User: What surface does this nanobody cover? Its target is a transposase IS200-like domain-containing protein from Bacillota.

Target sequence: MILPKGVTGYYYAEHDMPPTIDGKQFKQHCFSIMGRNNGQVFGSLEQQIAVNFFNAEVKVFNKHMHILLNVHYPFLAFASFVDFENIDFIDEPELMKQFSPFYKVLGREELIDPLIIKEGTGKIILENDNELNSAELNQIAYWKPKSVGEVIYNFWD

Starting nanobody: QVQLVESGGGLVQPGGSLRLSCAASGFSLSDSYSSWVRQAPGEGFEWVSSIGDDGATEDGDSAKGRFTTSRDDAKNTLYLQMSNLQPEDTGVYYCATVDLDDPDFSADSWGQGTQVTVSS

Predicted structure:
Amino acid sequence: MILPKGVTGYYYAEHDMPPTIDGKQFKQHCFSIMGRNNGQVFGSLEQQIAVNFFNAEVKVFNKHMHILLNVHYPFLAFASFVDFENIDFIDEPELMKQFSPFYKVLGREELIDPLIIKEGTGKIILENDNELNSAELNQIAYWKPKSVGEVIYNFWD
Amino acid sequence: QVQLVESGGGLVQPGGSLRLSCAASGFSLSDSYSSWVRQAPGEGFEWVSSIGDDGATEDGDSAKGRFTTSRDDAKNTLYLQMSNLQPEDTGVYYCATVDLDDPDFSADSWGQGTQVTVSS
Repeated sequence: MILPKGVTGYYYAEHDMPPTIDGKQFKQHCFSIMGRNNGQVFGSLEQQIAVNFFNAEVKVFNKHMHILLNVHYPFLAFASFVDFENIDFIDEPELMKQFSPFYKVLGREELIDPLIIKEGTGKIILENDNELNSAELNQIAYWKPKSVGEVIYNFWD
Repeated sequence: QVQLVESGGGLVQPGGSLRLSCAASGFSLSDSYSSWVRQAPGEGFEWVSSIGDDGATEDGDSAKGRFTTSRDDAKNTLYLQMSNLQPEDTGVYYCATVDLDDPDFSADSWGQGTQVTVSS
């Protein structure tokens, strides 16, 4: 995929400011789709400090997982585990079908694609296809994320 | 202070009708995602229908064509109009709400339930 400008939430210039997605609609979709599948929605996003994604914890199909939505682009993913350092991305084909009318659902394979970073004199070059701004590239240079998924769903601040 | 109180259940003959009510206090249903859920004896919960803050409704397979969900914002009350009831509709009917303005994704509220019994 092409990493779009502002997906990380970082920018220097005002014209680089990314859009913001309505978390209210995401919350409603989570409850609606979980209701259809006899699942439950848990957890709290009260600690959304320093993250660029919504995180709904759910119990469905006799397992716990997370539904992640980037706050700037309609990129939705599933994870079995989320903490301050790692996200364990998974595929849930049935839920992917049900969320796909509303969001671009990202698969595990594209999210775990390695981030290819090359350092020249005083600058980094991200070889992955991207439209990232200079503020985002500076954050990548500092945090050194390992995969495309860690850029789209980050804990930087 | 958040409360949901269901009413309108009872005994009805097959083919009959009932209207269930869910009176809400402590928050506004117009800012909420609201659902009717039922539980038959010895079974798990079954989603019946939902209504979004914009008034759009969604119906489960068991409700299509027979049940209508609506909301009266002035009375802060959710309704389930049930028609052509059958014995398999017997169970406890709950309303459940999620305040969409609350950033906490886990907070939902449930009423105590109202019993619906369909038998001859």

Reply: It covers the target's helical stretch from Lys24 to Arg36 and the neighbouring surface around Ala56. The binder's CDR3 wraps around target Lys27, while Tyr33 in CDR1, framework Trp47 and Glu58 in CDR2 lie further along the helix. Numbering is sequential along each chain, with no antibody scheme. Every structure and binding outcome here is computed, not measured.

User: The binder's Asp108, in CDR3, has no steady target contact. Does D108F favour or disfavour complex formation?

Reply: It is predicted to disfavour it, and no reliable pose emerges. Contacts don't explain why. The starting design remains the baseline.

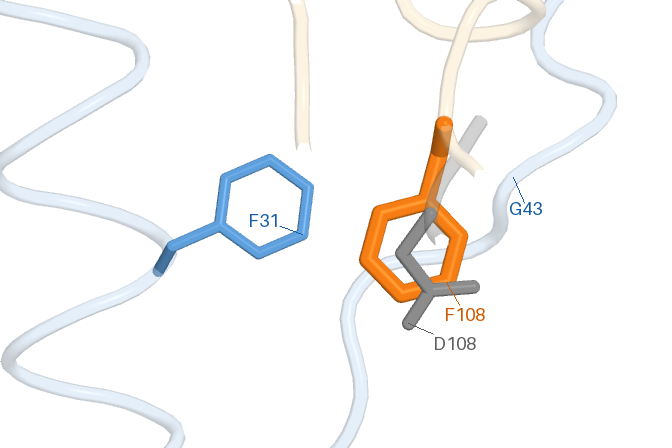
D108F near target Phe31 and Gly43, with the old side chain gray, the new one orange and target residues blue. Here and below, any dashes link polar atoms that lie close in one sampled model; the text goes by what most predictions agree on, which may be fewer bonds.

User: Ser106 in CDR3 only grazes target Gly43. Is S106W a gain, a loss or neutral?

Reply: A predicted gain, so it becomes the baseline. Trp106 lies against target Phe26, Lys27, Cys30, Val41, Gly43, Ser44 and Ala56, probably covering greasy surface that serine leaves open. The binder's Asp108 also comes to rest on target Phe31.

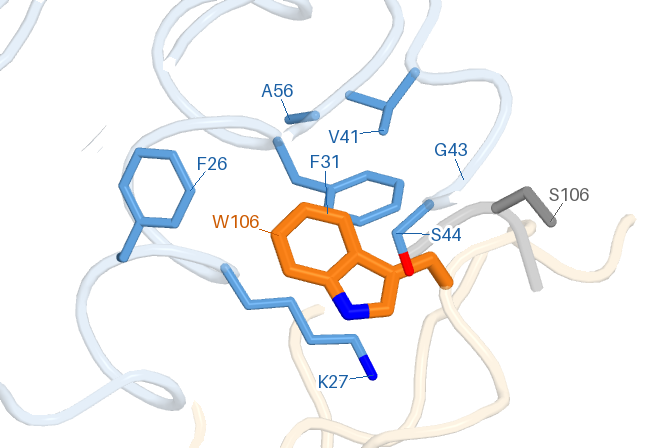
S106W with target Phe26, Lys27, Val41, Gly43 and Ala56.

User: Next come Y33K, E58Q, D99T and D108R together. Tyr33 rests on target Gln28, Phe31 and Ser32. Glu58 hydrogen-bonds to target Ser32 and forms a salt bridge with Arg36. Asp99 has a backbone hydrogen bond to target Lys27, and Asp108 touches Phe31. Improvement or regression?

Reply: A large predicted regression, without a dependable pose. Removing acids and adding bases may suit a lysine- and arginine-bearing helix poorly, but no single change can be blamed.

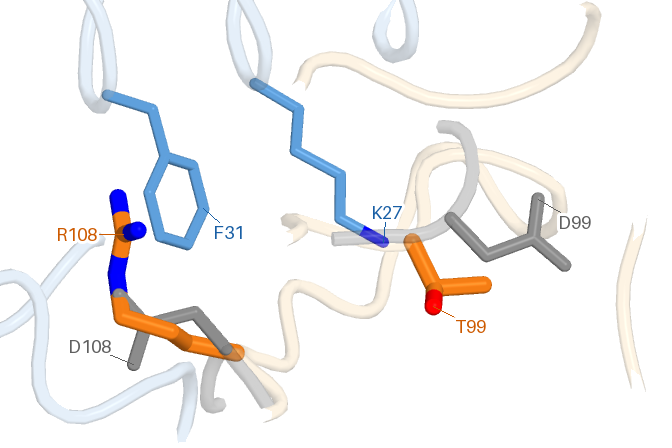
D108R and D99T, laid onto the baseline pose, with target Lys27 and Phe31.

User: Would Y33K, E58Y, D101S and D102K together be a step backward? Besides the Tyr33 and Glu58 contacts, they involve Asp101's salt bridge with target Lys24 and Asp102's backbone hydrogen bond to target Lys27.

Reply: Yes, predicted binding worsens sharply, and the binder finds no convincing placement. The acidic partners of target Lys24 and Arg36 are gone, and the added lysines may be repelled, though these effects can't be separated.

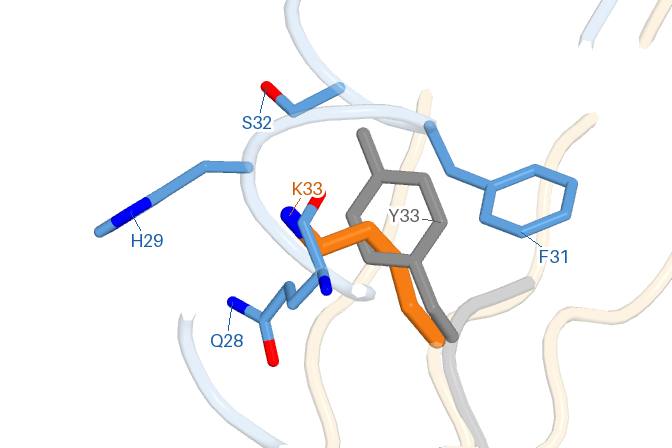
Y33K, laid onto the baseline pose, with target Gln28, His29, Phe31 and Ser32.

User: Gly52 in CDR2 has no lasting contact. Does G52N make the binder less sticky?

Reply: No, it is predicted to be about equally sticky, so the baseline stays. Asn52 leans on target Gln28 while the binder's Tyr33 lets go of it, and that exchange may cancel out.

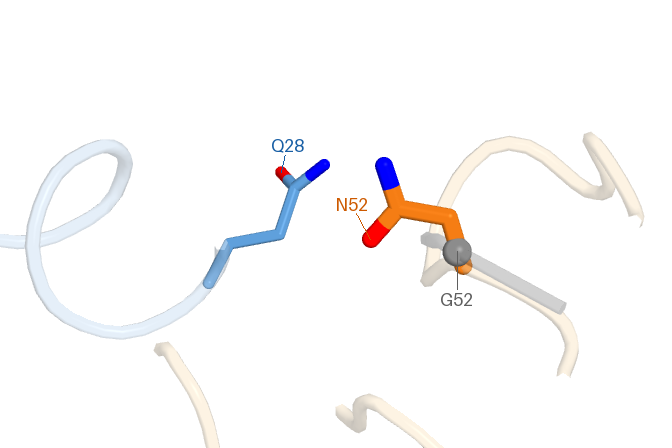
G52N beside target Gln28.

User: Val98 in CDR3 sits against target Phe31. What is the impact of V98A on binding strength?

Reply: Predicted strength drops steeply, with no trustworthy pose. Alanine is probably too short to preserve valine's fit against the ring.

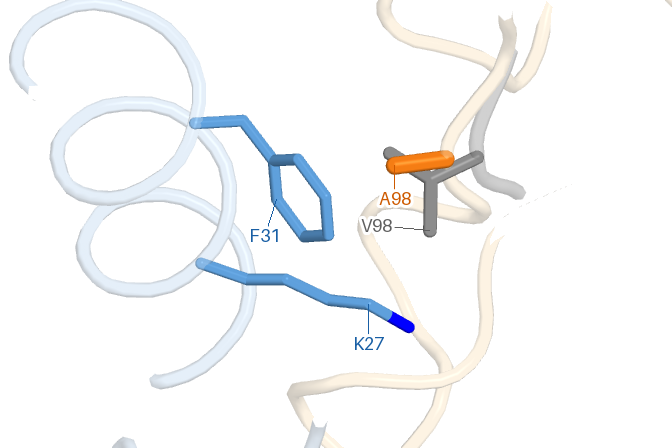
V98A, laid onto the baseline pose, with target Lys27 and Phe31.

User: Consider G55R, E58N, W106G and A107I. Gly55 in CDR2 has no steady contact, Glu58 holds target Ser32 and Arg36, Trp106 covers the patch around target Val41, and Ala107 brushes target Gly43. Is the complex favoured or disfavoured?

Reply: Strongly disfavoured in the prediction, with no clear pose. The design removes both an acid facing target Arg36 and a broad packing surface, but any of the changes could contribute.

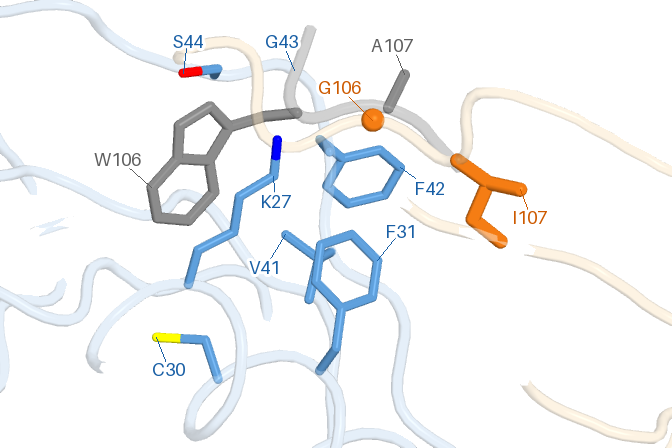
W106G and A107I with target Lys27, Phe31, Val41, Phe42 and Gly43.

User: Leu100 in CDR3 nestles against target Lys24, Lys27 and Gln28. How would you label L100E?

Reply: A large predicted loss, leaving the pose uncertain. An acid near lysines sounds attractive, but leucine probably serves by packing against their nonpolar stems, which a carboxylate does poorly.

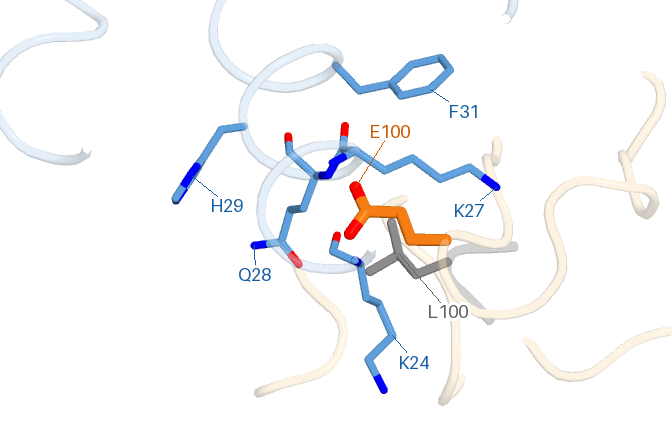
L100E, laid onto the baseline pose, with target Lys24, Lys27 and Gln28.

User: Returning to Val98 and its contact with target Phe31, is V98Y an improvement or a regression?

Reply: A severe predicted regression, with no credible complex. Since both smaller and larger side chains fare badly, the space seems to fit valine closely.

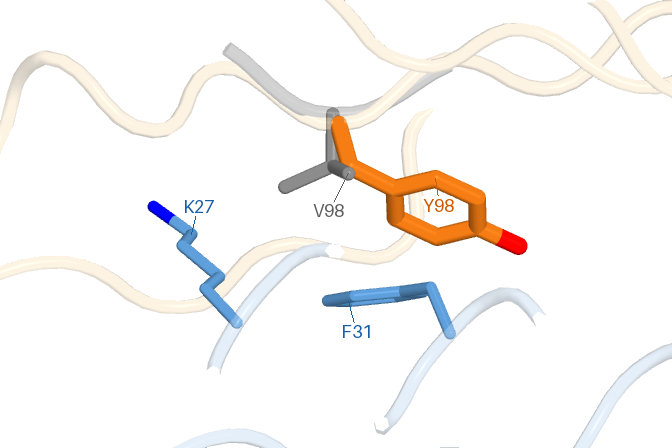
V98Y, laid onto the baseline pose, with target Lys27 and Phe31.

User: Trp106 spans target Phe26, Cys30, Val41 and their neighbours. Would W106Y be a step backward?

Reply: Yes, a long one in the prediction, and no settled pose appears. Aromatic character alone is apparently not enough. Tyrosine's different shape or its hydroxyl may fit this patch badly.

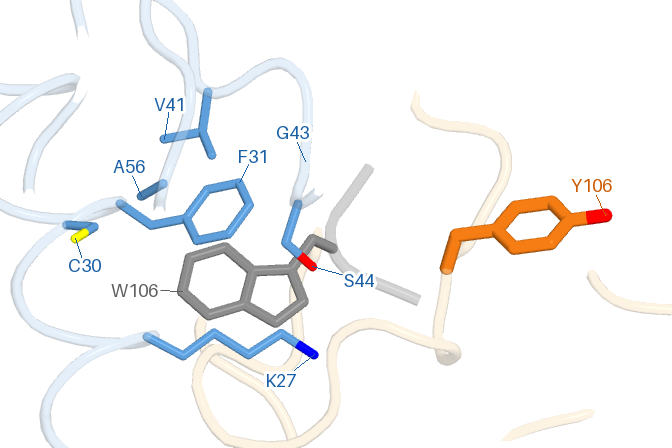
W106Y, laid onto the baseline pose, with target Lys27, Cys30, Val41, Gly43 and Ala56.

User: Gly52 still has no steady contact in the baseline. Does G52F make the binder less sticky?

Reply: No, it is predicted to be stickier, and this becomes the baseline, keeping Trp106. Phe52 packs against target Gln28 and Ser32. The binder's Asp53 gains hydrogen bonds to target Gln28, although Glu58 loses its bond to Ser32. The ring probably covers more of the helix than asparagine can.

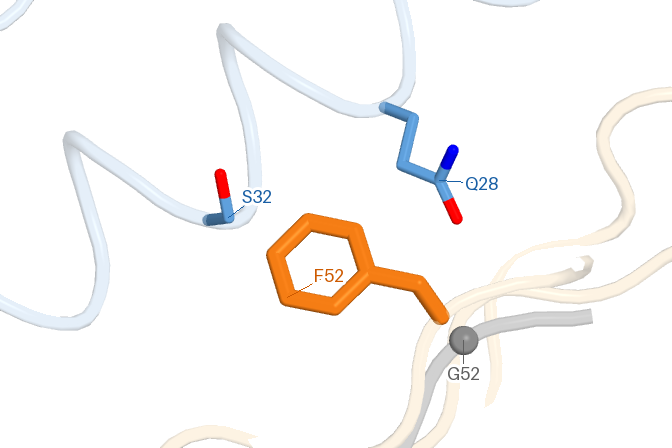
G52F with target Gln28 and Ser32.

User: Asp104 in CDR3 has no steady contact in this baseline. What does D104G do to binding strength?

Reply: Predicted strength is essentially unaffected, so the change isn't kept. Gly104 makes no steady contact either, suggesting this acid is dispensable here. A new bond between the backbones of binder Trp106 and target Gly43 brings no evident benefit.

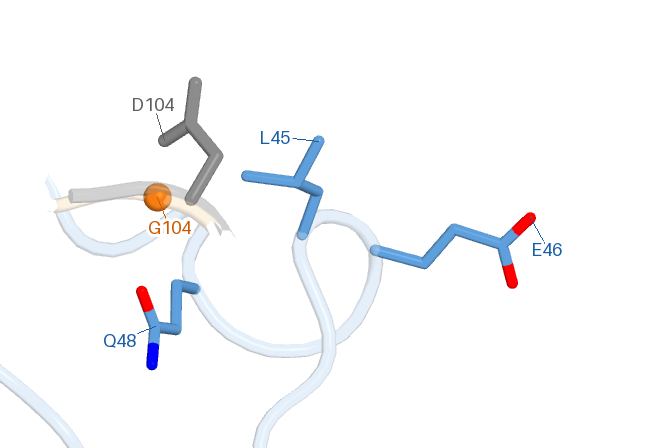
D104G with target Leu45, Glu46 and Gln48.

User: Take F52Y, D99T, D102S and F105Y together. Phe52 touches target Gln28 and Ser32, and the others have backbone hydrogen bonds to target Lys27. Favoured or disfavoured?

Reply: Heavily disfavoured in the model, with no reliable placement. Backbone bonds can survive a side-chain swap, but these changes might reshape the loop around target Lys27, weaken charge attraction or bury hydroxyls. The cause isn't isolated.

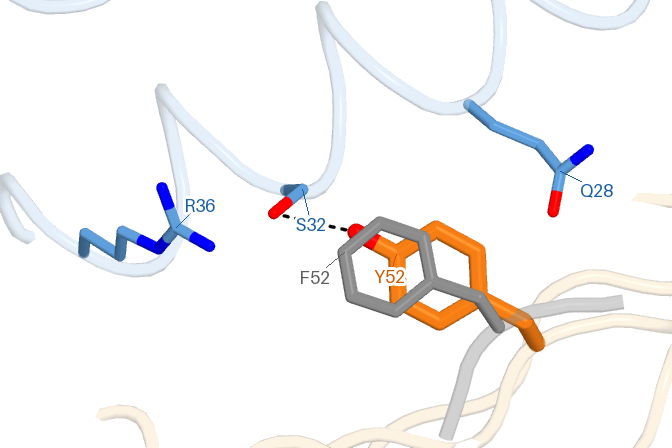
F52Y with target Gln28, Ser32 and Arg36.

User: Leu100 lies against target Lys24, Lys27 and Gln28. Is L100Q a gain, a loss or neutral?

Reply: A large predicted loss, again without a firm pose. Glutamine is uncharged, so glutamate's result is unlikely to reflect charge alone. Both point to a need for nonpolar packing.

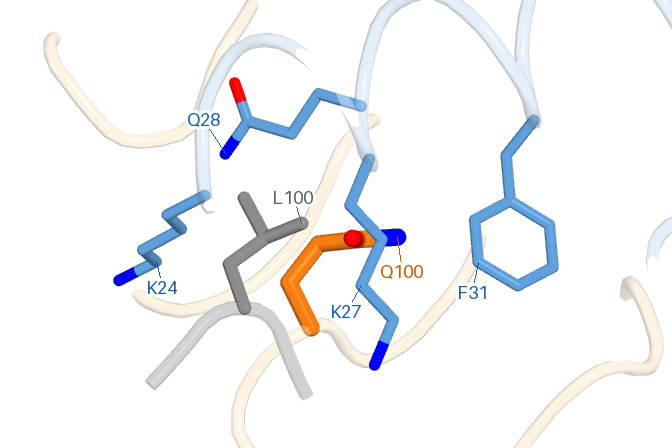
L100Q with target Lys24, Lys27, Gln28 and Phe31.

User: Now Y33F, D53E, D54N and W106A. Tyr33 rests on target Gln28, Phe31 and Ser32, Asp53 hydrogen-bonds to target Gln25 and Gln28, Asp54 has no steady contact, and Trp106 covers the patch around target Val41. Improvement or regression?

Reply: A predicted improvement, and the new baseline. Phe33 keeps tyrosine's contacts, Glu53 bonds to target Gln25 and retains the backbone bond to Gln28, and Asn54 stays clear of the target. Ala106 touches just target Val41 and Phe42.

Elsewhere, binder Phe105 settles against target Phe26, Glu58 regains target Ser32, and Asp104 replaces Phe105 in a backbone bond to target Lys27. No single change earns the credit, but tryptophan is not essential in this combination, perhaps because Phe105 takes over some of its packing.

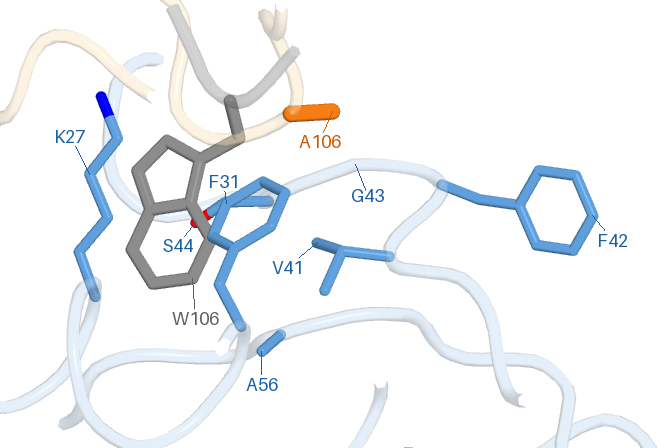
W106A with target Lys27, Phe31, Val41, Phe42 and Ala56.

User: Pro103 in CDR3 has no steady contact. Would P103I be a step backward?

Reply: Yes, predicted binding worsens, so the baseline stands. Ile103 only skims target Lys27 and Leu45, which may not compensate for losing proline's rigidity.

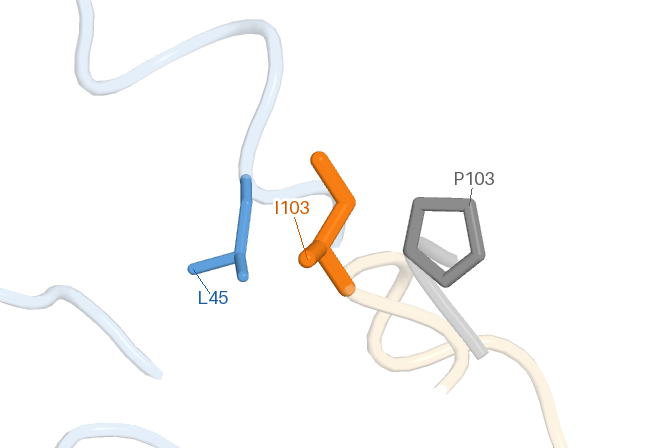
P103I beside target Leu45.

User: And with P103S at that same non-contacting proline, is the binder less sticky?

Reply: Yes, it is predicted to be less sticky, and proline stays. Ser103 grazes target Ser44 and Leu45. Greasy and polar replacements both fall short, suggesting that proline helps shape the loop.

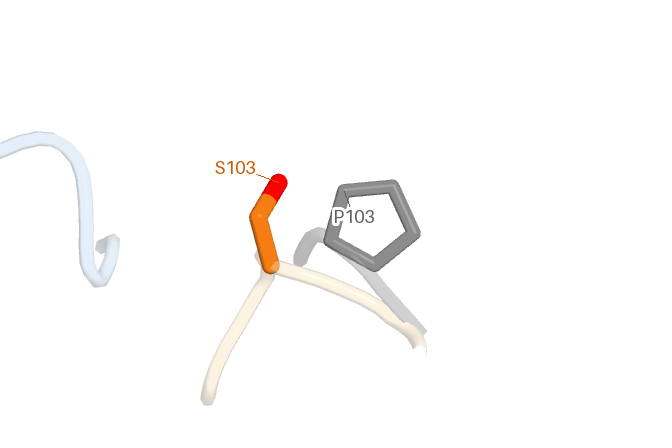
Close-up of P103S in the binder.

User: Which design comes out best, and what does this target want?

Reply: The best carries Y33F, G52F, D53E, D54N and S106A relative to the start. Its predicted binding is far better, though the modelled interface is only moderately certain.

Its sequence: QVQLVESGGGLVQPGGSLRLSCAASGFSLSDSFSSWVRQAPGEGFEWVSSIFENGATEDGDSAKGRFTTSRDDAKNTLYLQMSNLQPEDTGVYYCATVDLDDPDFAADSWGQGTQVTVSS

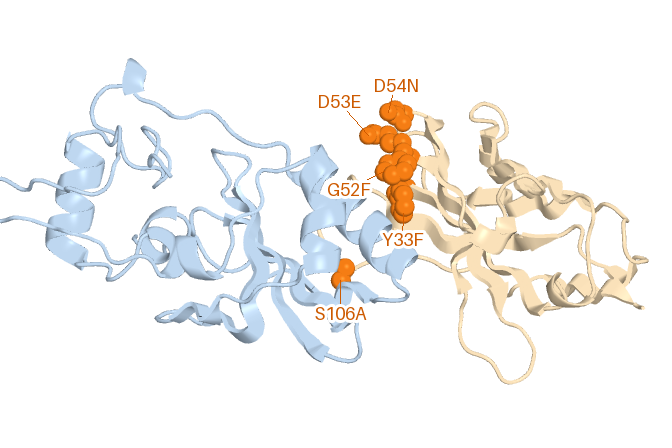
The whole final complex, with the target pale blue, the binder pale orange and side chains that differ from the start as orange spheres.

The predictions favour nonpolar packing along the target helix: binder Val98 against Phe31, Leu100 against Lys27 and Gln28, and Phe52 against Gln28 and Ser32. Single changes support each of these. The models also place binder Phe33 on target Gln28, Phe31 and Ser32, Trp47 on Gly35 and Arg36, and Phe105 by Phe26, Val41 and Ala56. Binder position 106 depends on context, taking tryptophan in one setting and alanine in another.

Around this core, the favoured design pairs binder Glu58 with target Arg36, Asp101 with Lys24 and Glu53 with Gln25, although none is tested alone. Binder residues 99, 102 and 104 hold target Lys27 through backbone bonds, in a loop that Pro103 probably supports.

The predictions argue against shrinking or enlarging the binder's Val98, making Leu100 polar, replacing Pro103, putting tyrosine at 106 or phenylalanine at 108, and removing several contacting acids at once opposite this positively charged helix.